The target was an endonuclease I family protein from Nostoc. The site covered by the nanobody (VHH) binder was largely helical, with strand and loop residues completing a surface of mixed hydrophobic and polar character.

Target sequence: MNTEHVWPQSKGAQKGNAKSDLHHLFPAREDINTERGNKPFDDIADTSTKKWYRNDTVQSTIPTSAIDEFSESASSKFEPREKVKGDIARAIFYFYTIYRDQAKKVEENYFQNQRQTLCKWNQQDLPDITEIERSHAIAQFQGNENPFVLDVTLAERAYCNS

Starting nanobody: QVQLQESGGGLVQAGGSLRLSCAASGRTFSLAAMGWFRQAPGKEREFVATVLLDDNSPVYADFVKGRFTLSRDNAKNMVYLQMNSLKPEDTAVYYCGALDLTASGGGPHATLYWGQGTQVTVSS

Here is the predicted structure of the unmutated complex.
Amino acid sequence: MNTEHVWPQSKGAQKGNAKSDLHHLFPAREDINTERGNKPFDDIADTSTKKWYRNDTVQSTIPTSAIDEFSESASSKFEPREKVKGDIARAIFYFYTIYRDQAKKVEENYFQNQRQTLCKWNQQDLPDITEIERSHAIAQFQGNENPFVLDVTLAERAYCNS
Amino acid sequence: QVQLQESGGGLVQAGGSLRLSCAASGRTFSLAAMGWFRQAPGKEREFVATVLLDDNSPVYADFVKGRFTLSRDNAKNMVYLQMNSLKPEDTAVYYCGALDLTASGGGPHATLYWGQGTQVTVSS
């Protein structure tokens, strides 16, 4: 199976609507999903990266080209490839907003420790038409949009200006 | 491409039962979810029941209230809706829907597939 819970099941997405909410379910390679596990998202210095993932490959050495196309893993952090950073940020803001009580009950600081990084990614990588169309397609299935995709100001107002 | 074919609709008395079937064919390996939806005349399409294909955990609309059960047969790429205790307000065209979650080189996106629908009519 190629579906990743962007908010990890072990961090509060194990039960109820949170488990099946399509807005935080992304396609991923099985080995990347396993390697990410429940690691928080962050930017990782190239010298700290232990594994580099791209397409169907993995390597332990710094790539010589196309570095923005690699996802990166360190011992306690995961950095997705550049083009999906905004998508991931908005999925995490969505999950935390809708399922706050479940998330906080498991680990109060899981979101807060990532918040500034996610705010940066959201600002740097605004939603494009593909992400907006994804939100619309999912809304037809489950009845709601991801408001952080549709309103580019929402994350700043809710989480980033404090 | 994914094709969806519904069957099992028809006319039934209030309090009766029907079982809808949906067969998925084509490039189904990347489907993330399937479900049942309905549209009554003059109304917008609304979801009835959906399921993630990798964990088999159905979600139901509130109006279902335990009357409908979604089930799957993965070997045949089939999704079913068992509808019990039918009411006249359940009268609608019922659609099978499928959601393909993919990642292109640019990022995650979704493609939505629909069947042609099967009429369910519940008489009082």
């Amino acid at each position: 199976m190629n579906t990743e819970h962007v908010w990890p099941q072990s961090k509060g997405a194990q039960k109820g609507n949170a488990k099946s909410d399509l807005h935080h379910l992304f396609p991923a390679r099985e080995d990347i999903n396993t390697e990410r596990g429940n690691k928080p998202f962050d930017d990782i210095a190239d010298t700290s990266t232990k594994k580099w993932y791209r397409n169907d490959t993995v390597q332990s050495t710094i790539p010589t080209s196309a570095i923005d196309e690699f996802s990166e893993s360190a011992s306690s952090k995961f950095e997705p490839r550049e083009k999906v950073k905004g998508d991931i940020a908005r999925a995490i803001f969505y999950f935390y907003t809708i399922y706050r009580d479940q998330a906080k009950k498991v680990e109060e600081n899981y979101f807060q420790n990532q918040r500034q990084t996610l705010c940066k990614w959201n600002q740097q990588d605004l939603p494009d038409i593909t992400e907006i169309e994804r939100s619309h397609a999912i809304a037809q299935f489950q009845g709601n949009e991801n408001p952080f995709v549709l309103d580019v100001t929402l994350a700043e107002r809710a989480y980033c200006n404090s | 491409q994914v094709q969806l074919q519904e069957s099992g609709g028809g006319l039934v008395q209030a309090g009766g039962s029907l079982r809808l079937s949906c067969a998925a064919s084509g490039r189904t390996f990347s489907l993330a979810a399937m479900g049942w939806f309905r549209q009554a005349p003059g109304k917008e399409r609304e979801f009835v029941a959906t399921v993630l294909l990798d964990d088999n955990s159905p979600v139901y609309a509130d109006f279902v209230k335990g009357r409908f059960t979604l089930s799957r047969d993965n070997a045949k790429n089939m999704v079913y809706l068992q509808m019990n205790s039918l009411k006249p307000e359940d009268t609608a065209v019922y659609y099978c829907g499928a959601l393909d979650l993919t990642a292109s080189g640019g990022g995650p996106h979704a493609t939505l597939y629909w069947g042609q629908g099967t009429q369910v009519t519940v008489s009082s």

All structures and binding outcomes here came from computation, and none was measured in an experiment. Numbering runs sequentially along each chain rather than following an antibody scheme. Each round was built on, and compared with, the best design so far, called the template.

## Round 1: P108A

Binder P108, in CDR3, lay against target F26, V84 and D87. Replacing it with alanine was expected to enhance affinity, and this became the template. Alanine kept only the F26 contact, but the backbones of binder G105 and G106 gained hydrogen bonds to target K83 and R81, respectively. Removing the rigid proline may have let the loop settle more favorably.

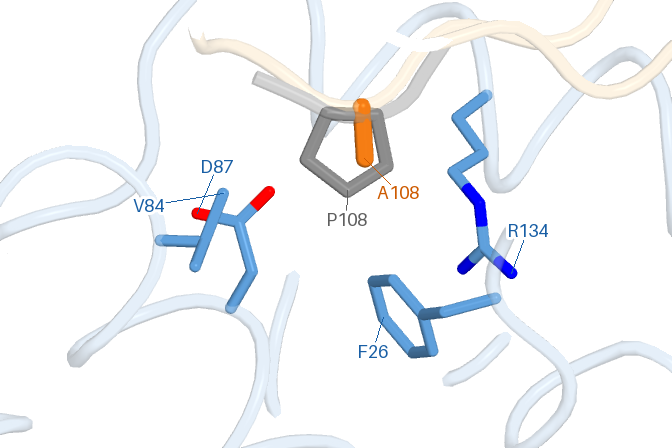
P108A beside target F26, V84, D87 and R134, with the old side chain gray, the new one orange and target residues blue. Here and below, any dashes link polar atoms that lie close in one sampled model; the discussion ignores those that don't recur across predictions.

## Round 2: S57D and H109T

S57 in CDR2 grazed target K19, while H109 in CDR3 rested on target T130. The double substitution scored below the template and was dropped. Both new residues kept those partners, but binder G106 lost its bond to target R81, and binder L99 left target A137. This round alone could not separate the two substitutions.

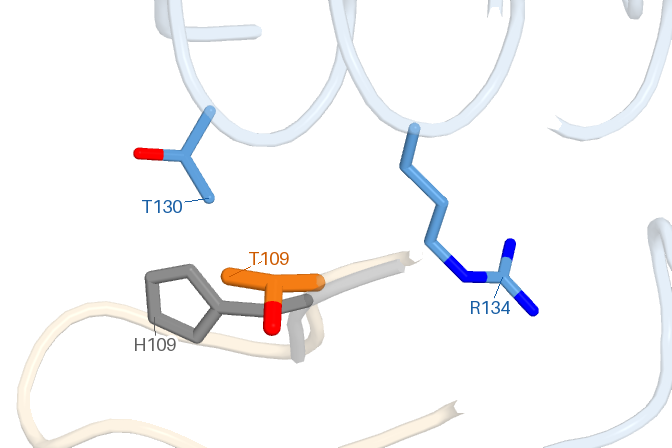
H109T with target T130 and R134.

## Round 3: L99I and A108F

In CDR3, L99 contacted target L22, A137 and F141, and A108 contacted target F26. The pair scored above the template, and both were carried forward. I99 exchanged A137 for target I138, while F108 reached target F26, P27, V84 and D87. The ring plausibly filled space that alanine had left open, although the isoleucine may also have contributed.

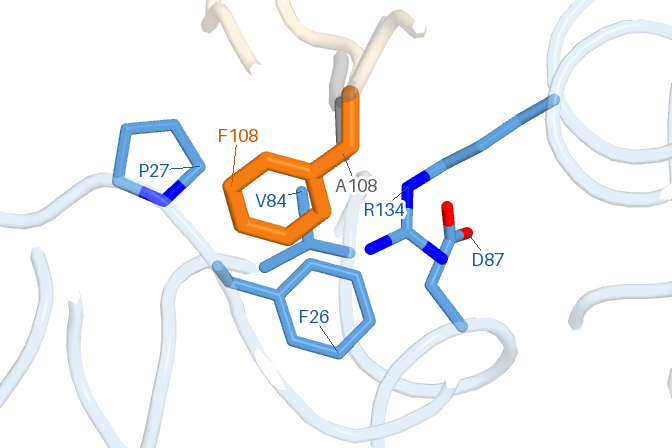
A108F with target F26, P27, V84, D87 and R134.

## Round 4: D54S and G105A

D54 in CDR2 and G105 in CDR3 made only glancing contact with target T3 and K83, respectively. Predicted affinity was essentially unchanged, so the template stayed. S54 had no stable partner. Target R81 now bonded to the backbones of binder S104 and A105 instead of G106, apparently an even trade.

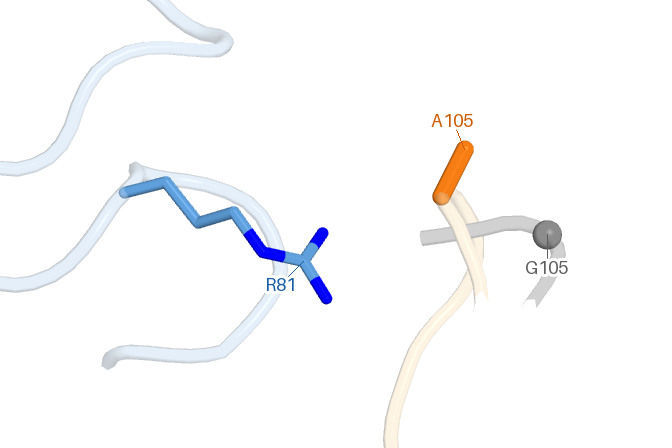
G105A with target R81.

## Round 5: I99Y and L112A

I99 sat against target L22, I138 and F141, and L112, also in CDR3, covered target A137, Q140 and F141. This variant scored far below the template and was discarded. Y99 retained the same partners, whereas A112 reached only F141. Lost hydrophobic coverage was a likely cause, though crowding by the tyrosine could not be excluded.

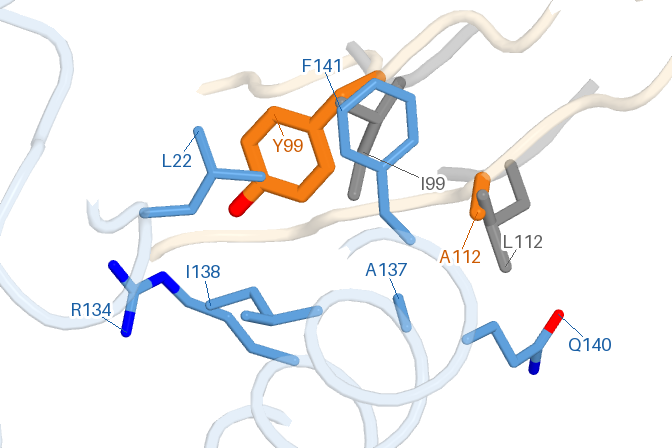
I99Y and L112A with target L22, R134, A137, I138, Q140 and F141.

## Round 6: S57N and A103T

Binder S57 skimmed target K19, and A103 in CDR3 skimmed target P27. The result was about level with the template and was not adopted. N57 lightly touched target G16, and T103 brushed target P27 and R81. Both positions seemed too peripheral for these modest changes to matter.

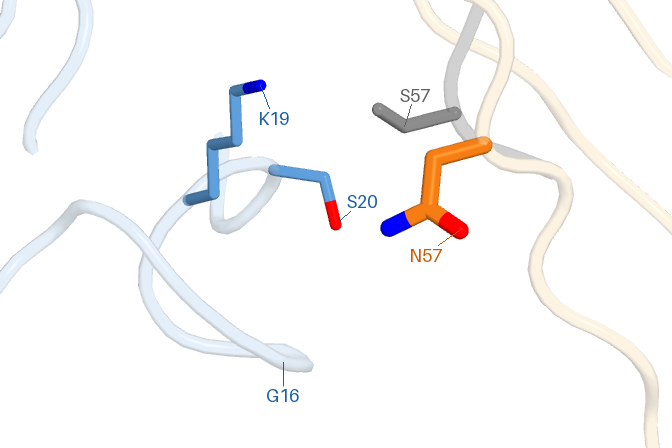
S57N with target G16, K19 and S20.

## Round 7: G107K

G107 in CDR3 had only marginal contact with target R81. Lysine left expected affinity about the same, and glycine was retained. Yet K107 formed salt bridges with target D87 and D128, contacted target K83 and T130, and hydrogen-bonded to the K83 backbone. The cost of desolvating and ordering a flexible, charged side chain may have cancelled those gains.

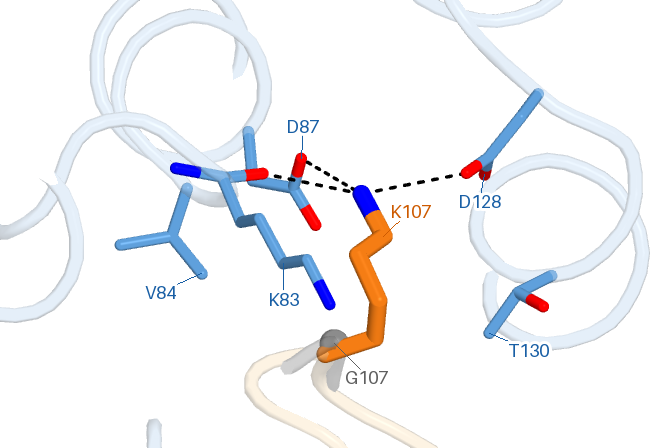
G107K with target K83, V84, D87, D128 and T130.

## Round 8: L52I and L112D

L52 in CDR2 leaned on target S20 and L25, and binder L112 on target A137, Q140 and F141. Together the substitutions were expected to reduce affinity sharply, and neither was kept. I52 added target L22, but D112 held only A137. Putting a carboxylate on a largely nonpolar patch was probably costly. As in round 5, suspicion fell on losing L112, without an isolated test.

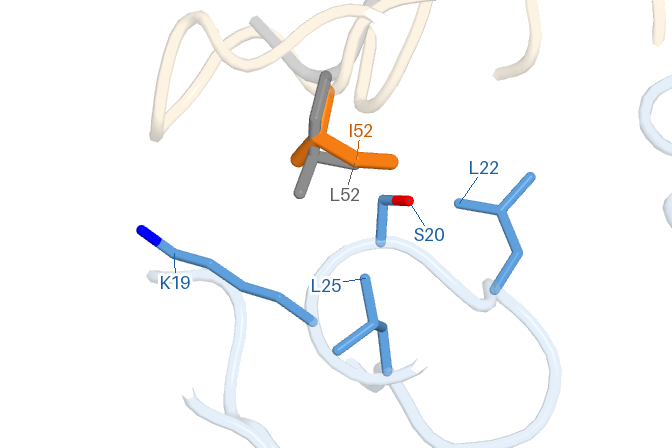
L52I with target K19, S20, L22 and L25.

## Round 9: S57D

Binder S57, just within reach of target K19, was now changed alone. The variant scored on a par with the template, which remained in place. D57 found no lasting contact despite the nearby positive charge. That pointed to H109T as the likelier liability in round 2, albeit on an earlier template.

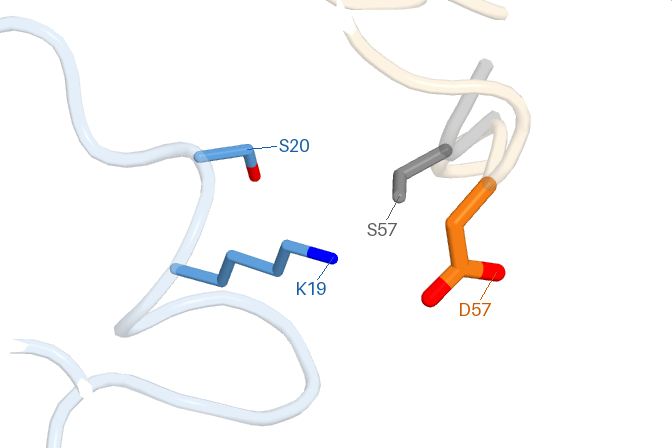
S57D with target K19 and S20.

## Round 10: A110R

A110 in CDR3 nestled against target R134. Arginine scored far below the template and was rejected. It contacted target E133, R134 and A137 and hydrogen-bonded to the E133 backbone, so lost contacts did not explain the drop. A bulky cation beside target R134 may have brought repulsion or strain.

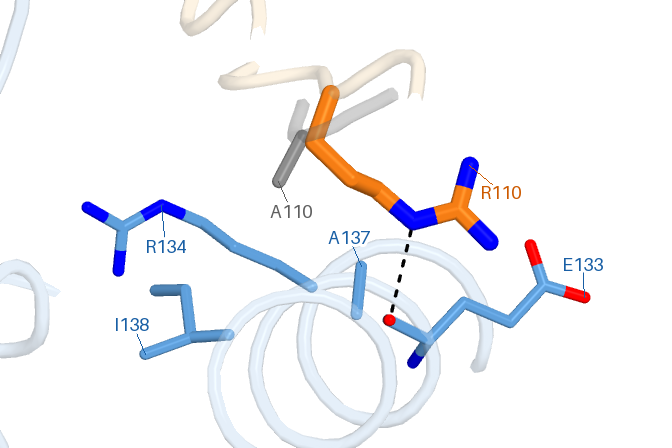
A110R with target E133, R134, A137 and I138.

## Round 11: V59T and I99M

V59 in CDR2 brushed target N17 and S20, while binder I99 met target L22, I138 and F141. Predicted affinity hardly moved, and the template stood. T59 remained peripheral. M99 kept the isoleucine's partners and added target A137, which binder L112 lost. Position 99 appeared to accept more than one aliphatic shape.

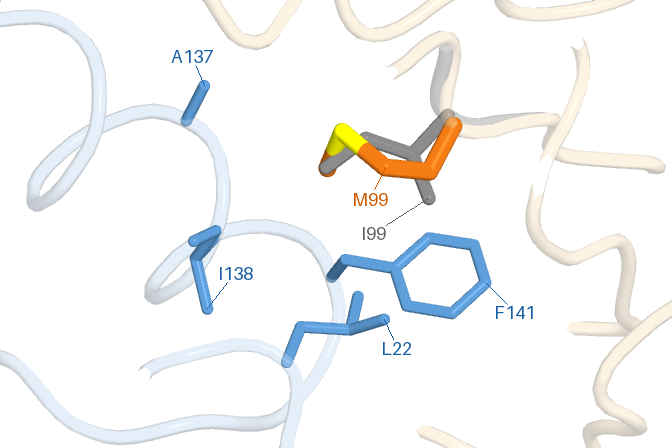
I99M with target L22, A137, I138 and F141.

## Round 12: H109Y

Binder H109 lay on target T130. Tyrosine scored about the same and was not taken forward. It too contacted T130, as threonine had in round 2. A flat ring might suit this spot better than a short, branched side chain, though the shared partner did not show why.

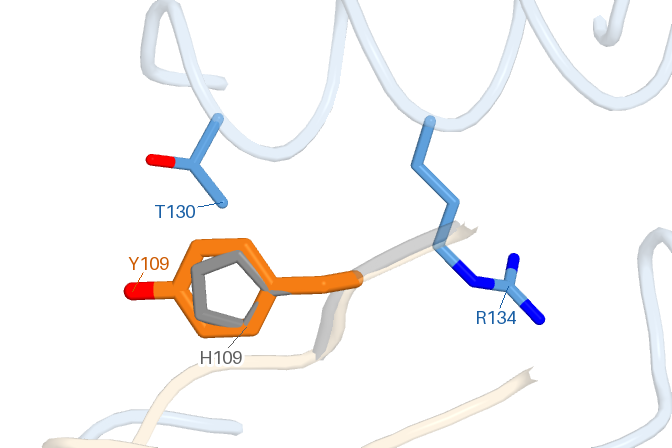
H109Y with target T130 and R134.

## Round 13: D55N and G105S

D55 in CDR2 formed a salt bridge with target K19, and binder G105 grazed target K83. No appreciable change in affinity was expected, leaving the template as it was. N55 still touched K19 without the charge pairing, while target R81 switched from binder G106 to the backbones of S104 and S105. Either the salt bridge was worth little or the loop rearrangement offset its loss.

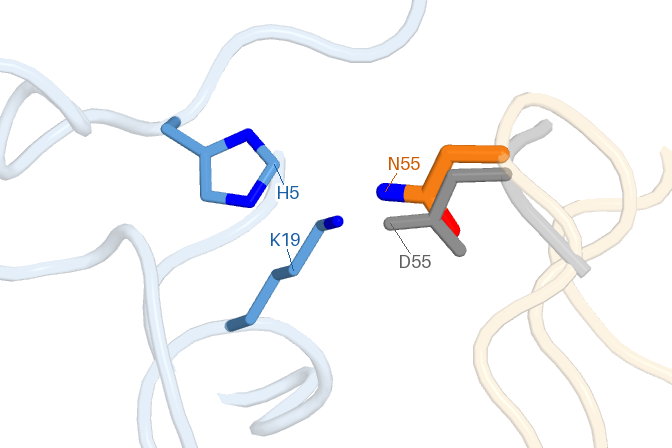
D55N with target H5 and K19.

## Round 14: T102S

T102 in CDR3 only just reached target P27. Serine roughly matched the template's score and did not replace it. The faint P27 contact persisted, suggesting that the threonine methyl group contributed little.

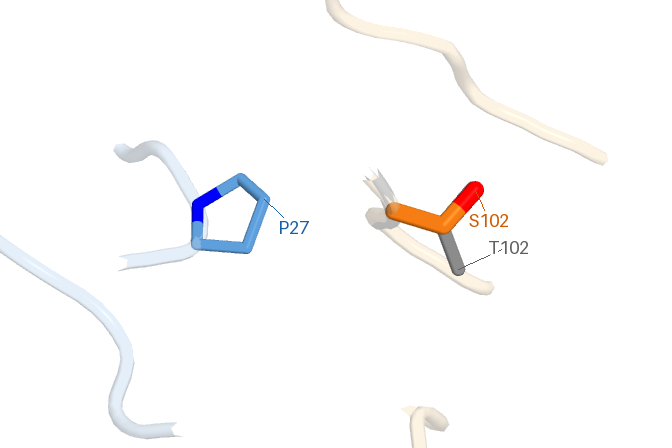
T102S with target P27.

## Round 15: L52Y and L101F

Binder L52 contacted target S20 and L25, and L101 in CDR3 also met L25. The aromatic pair was expected to reduce affinity and was set aside. Y52 added target L22, and F101 added target L22, P27 and I138. Meanwhile, binder I99 lost L22 and binder L112 lost target Q140. One or both rings may have displaced neighbors that already fitted well.

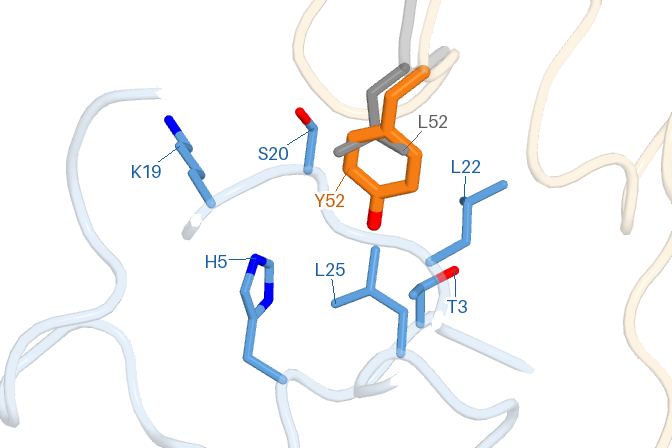
L52Y with target T3, H5, K19, S20, L22 and L25.

## Round 16: A33I

A33 in CDR1 sat against target F141. With isoleucine, the design scored far below the template, so alanine stayed. I33 kept F141 and added target L22, while binder D55 lost its close packing with target K19. Since several binder side chains already surrounded F141, there was probably too little room for a larger, branched one.

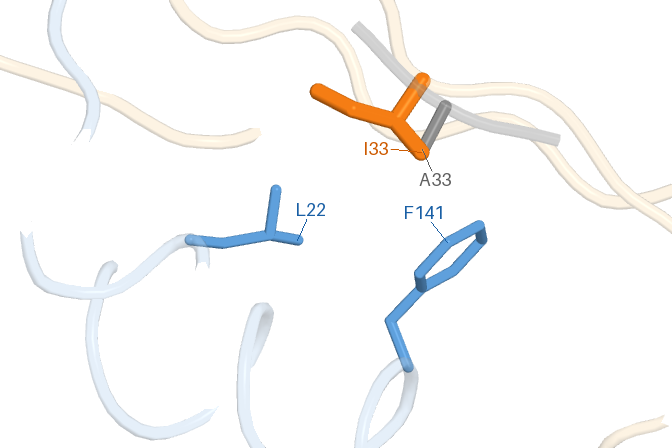
A33I with target L22 and F141.

## Round 17: S57D and F108M

Binder S57 lightly touched target K19, and binder F108 spanned target F26, P27, V84 and D87. The pair scored about even with the template and was not retained. D57 grazed target G16, and M108 kept all the ring's partners except D87. As S57D alone had been neutral, methionine seemed an adequate hydrophobic stand-in for phenylalanine.

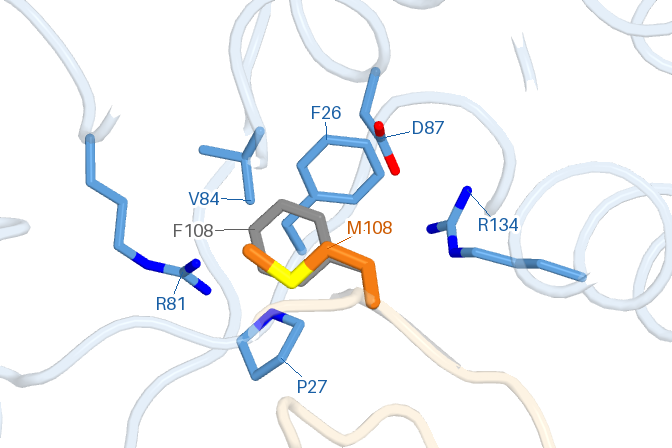
F108M with target F26, P27, R81, V84, D87 and R134.

## The resulting design

The best design was the round 3 template, carrying L99I and P108F, the latter reached by way of alanine. It scored far above the starting nanobody, and its interface was predicted with confidence.

Final sequence: QVQLQESGGGLVQAGGSLRLSCAASGRTFSLAAMGWFRQAPGKEREFVATVLLDDNSPVYADFVKGRFTLSRDNAKNMVYLQMNSLKPEDTAVYYCGAIDLTASGGGFHATLYWGQGTQVTVSS

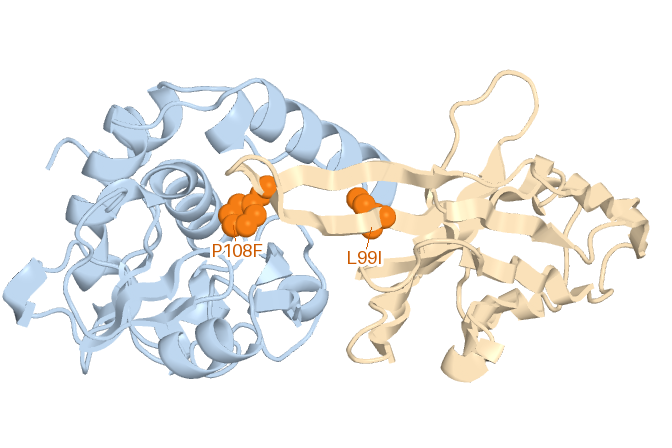
The final complex, with the target pale blue, the binder pale orange and the side chains changed by L99I and P108F as orange spheres.

The predictions favored a snug, mostly hydrophobic fit around target F141, supplied by binder A33, T50, I99, L112 and framework F37. That meant a small residue at 33, an aliphatic one such as isoleucine or methionine at 99, and probably leucine at 112. F37 and T50 were never varied. Nearby, the favored design kept leucines at binder positions 52 and 101 against target L25.

At target F26, P27 and V84, the models favored a sizeable hydrophobic side chain at binder position 108, with phenylalanine or methionine in place of proline. They also preferred alanine to arginine at 110, and possibly a ring at 109. Polar changes around the rim, even those adding salt bridges, brought no predicted benefit.

The changes to avoid, by these predictions, were extra bulk at 33, a large cation at 110, paired aromatics at 52 and 101 and, most likely, shrinking or charging 112. Several of these reached more target residues yet scored lower, so fit appeared to matter more than added contact.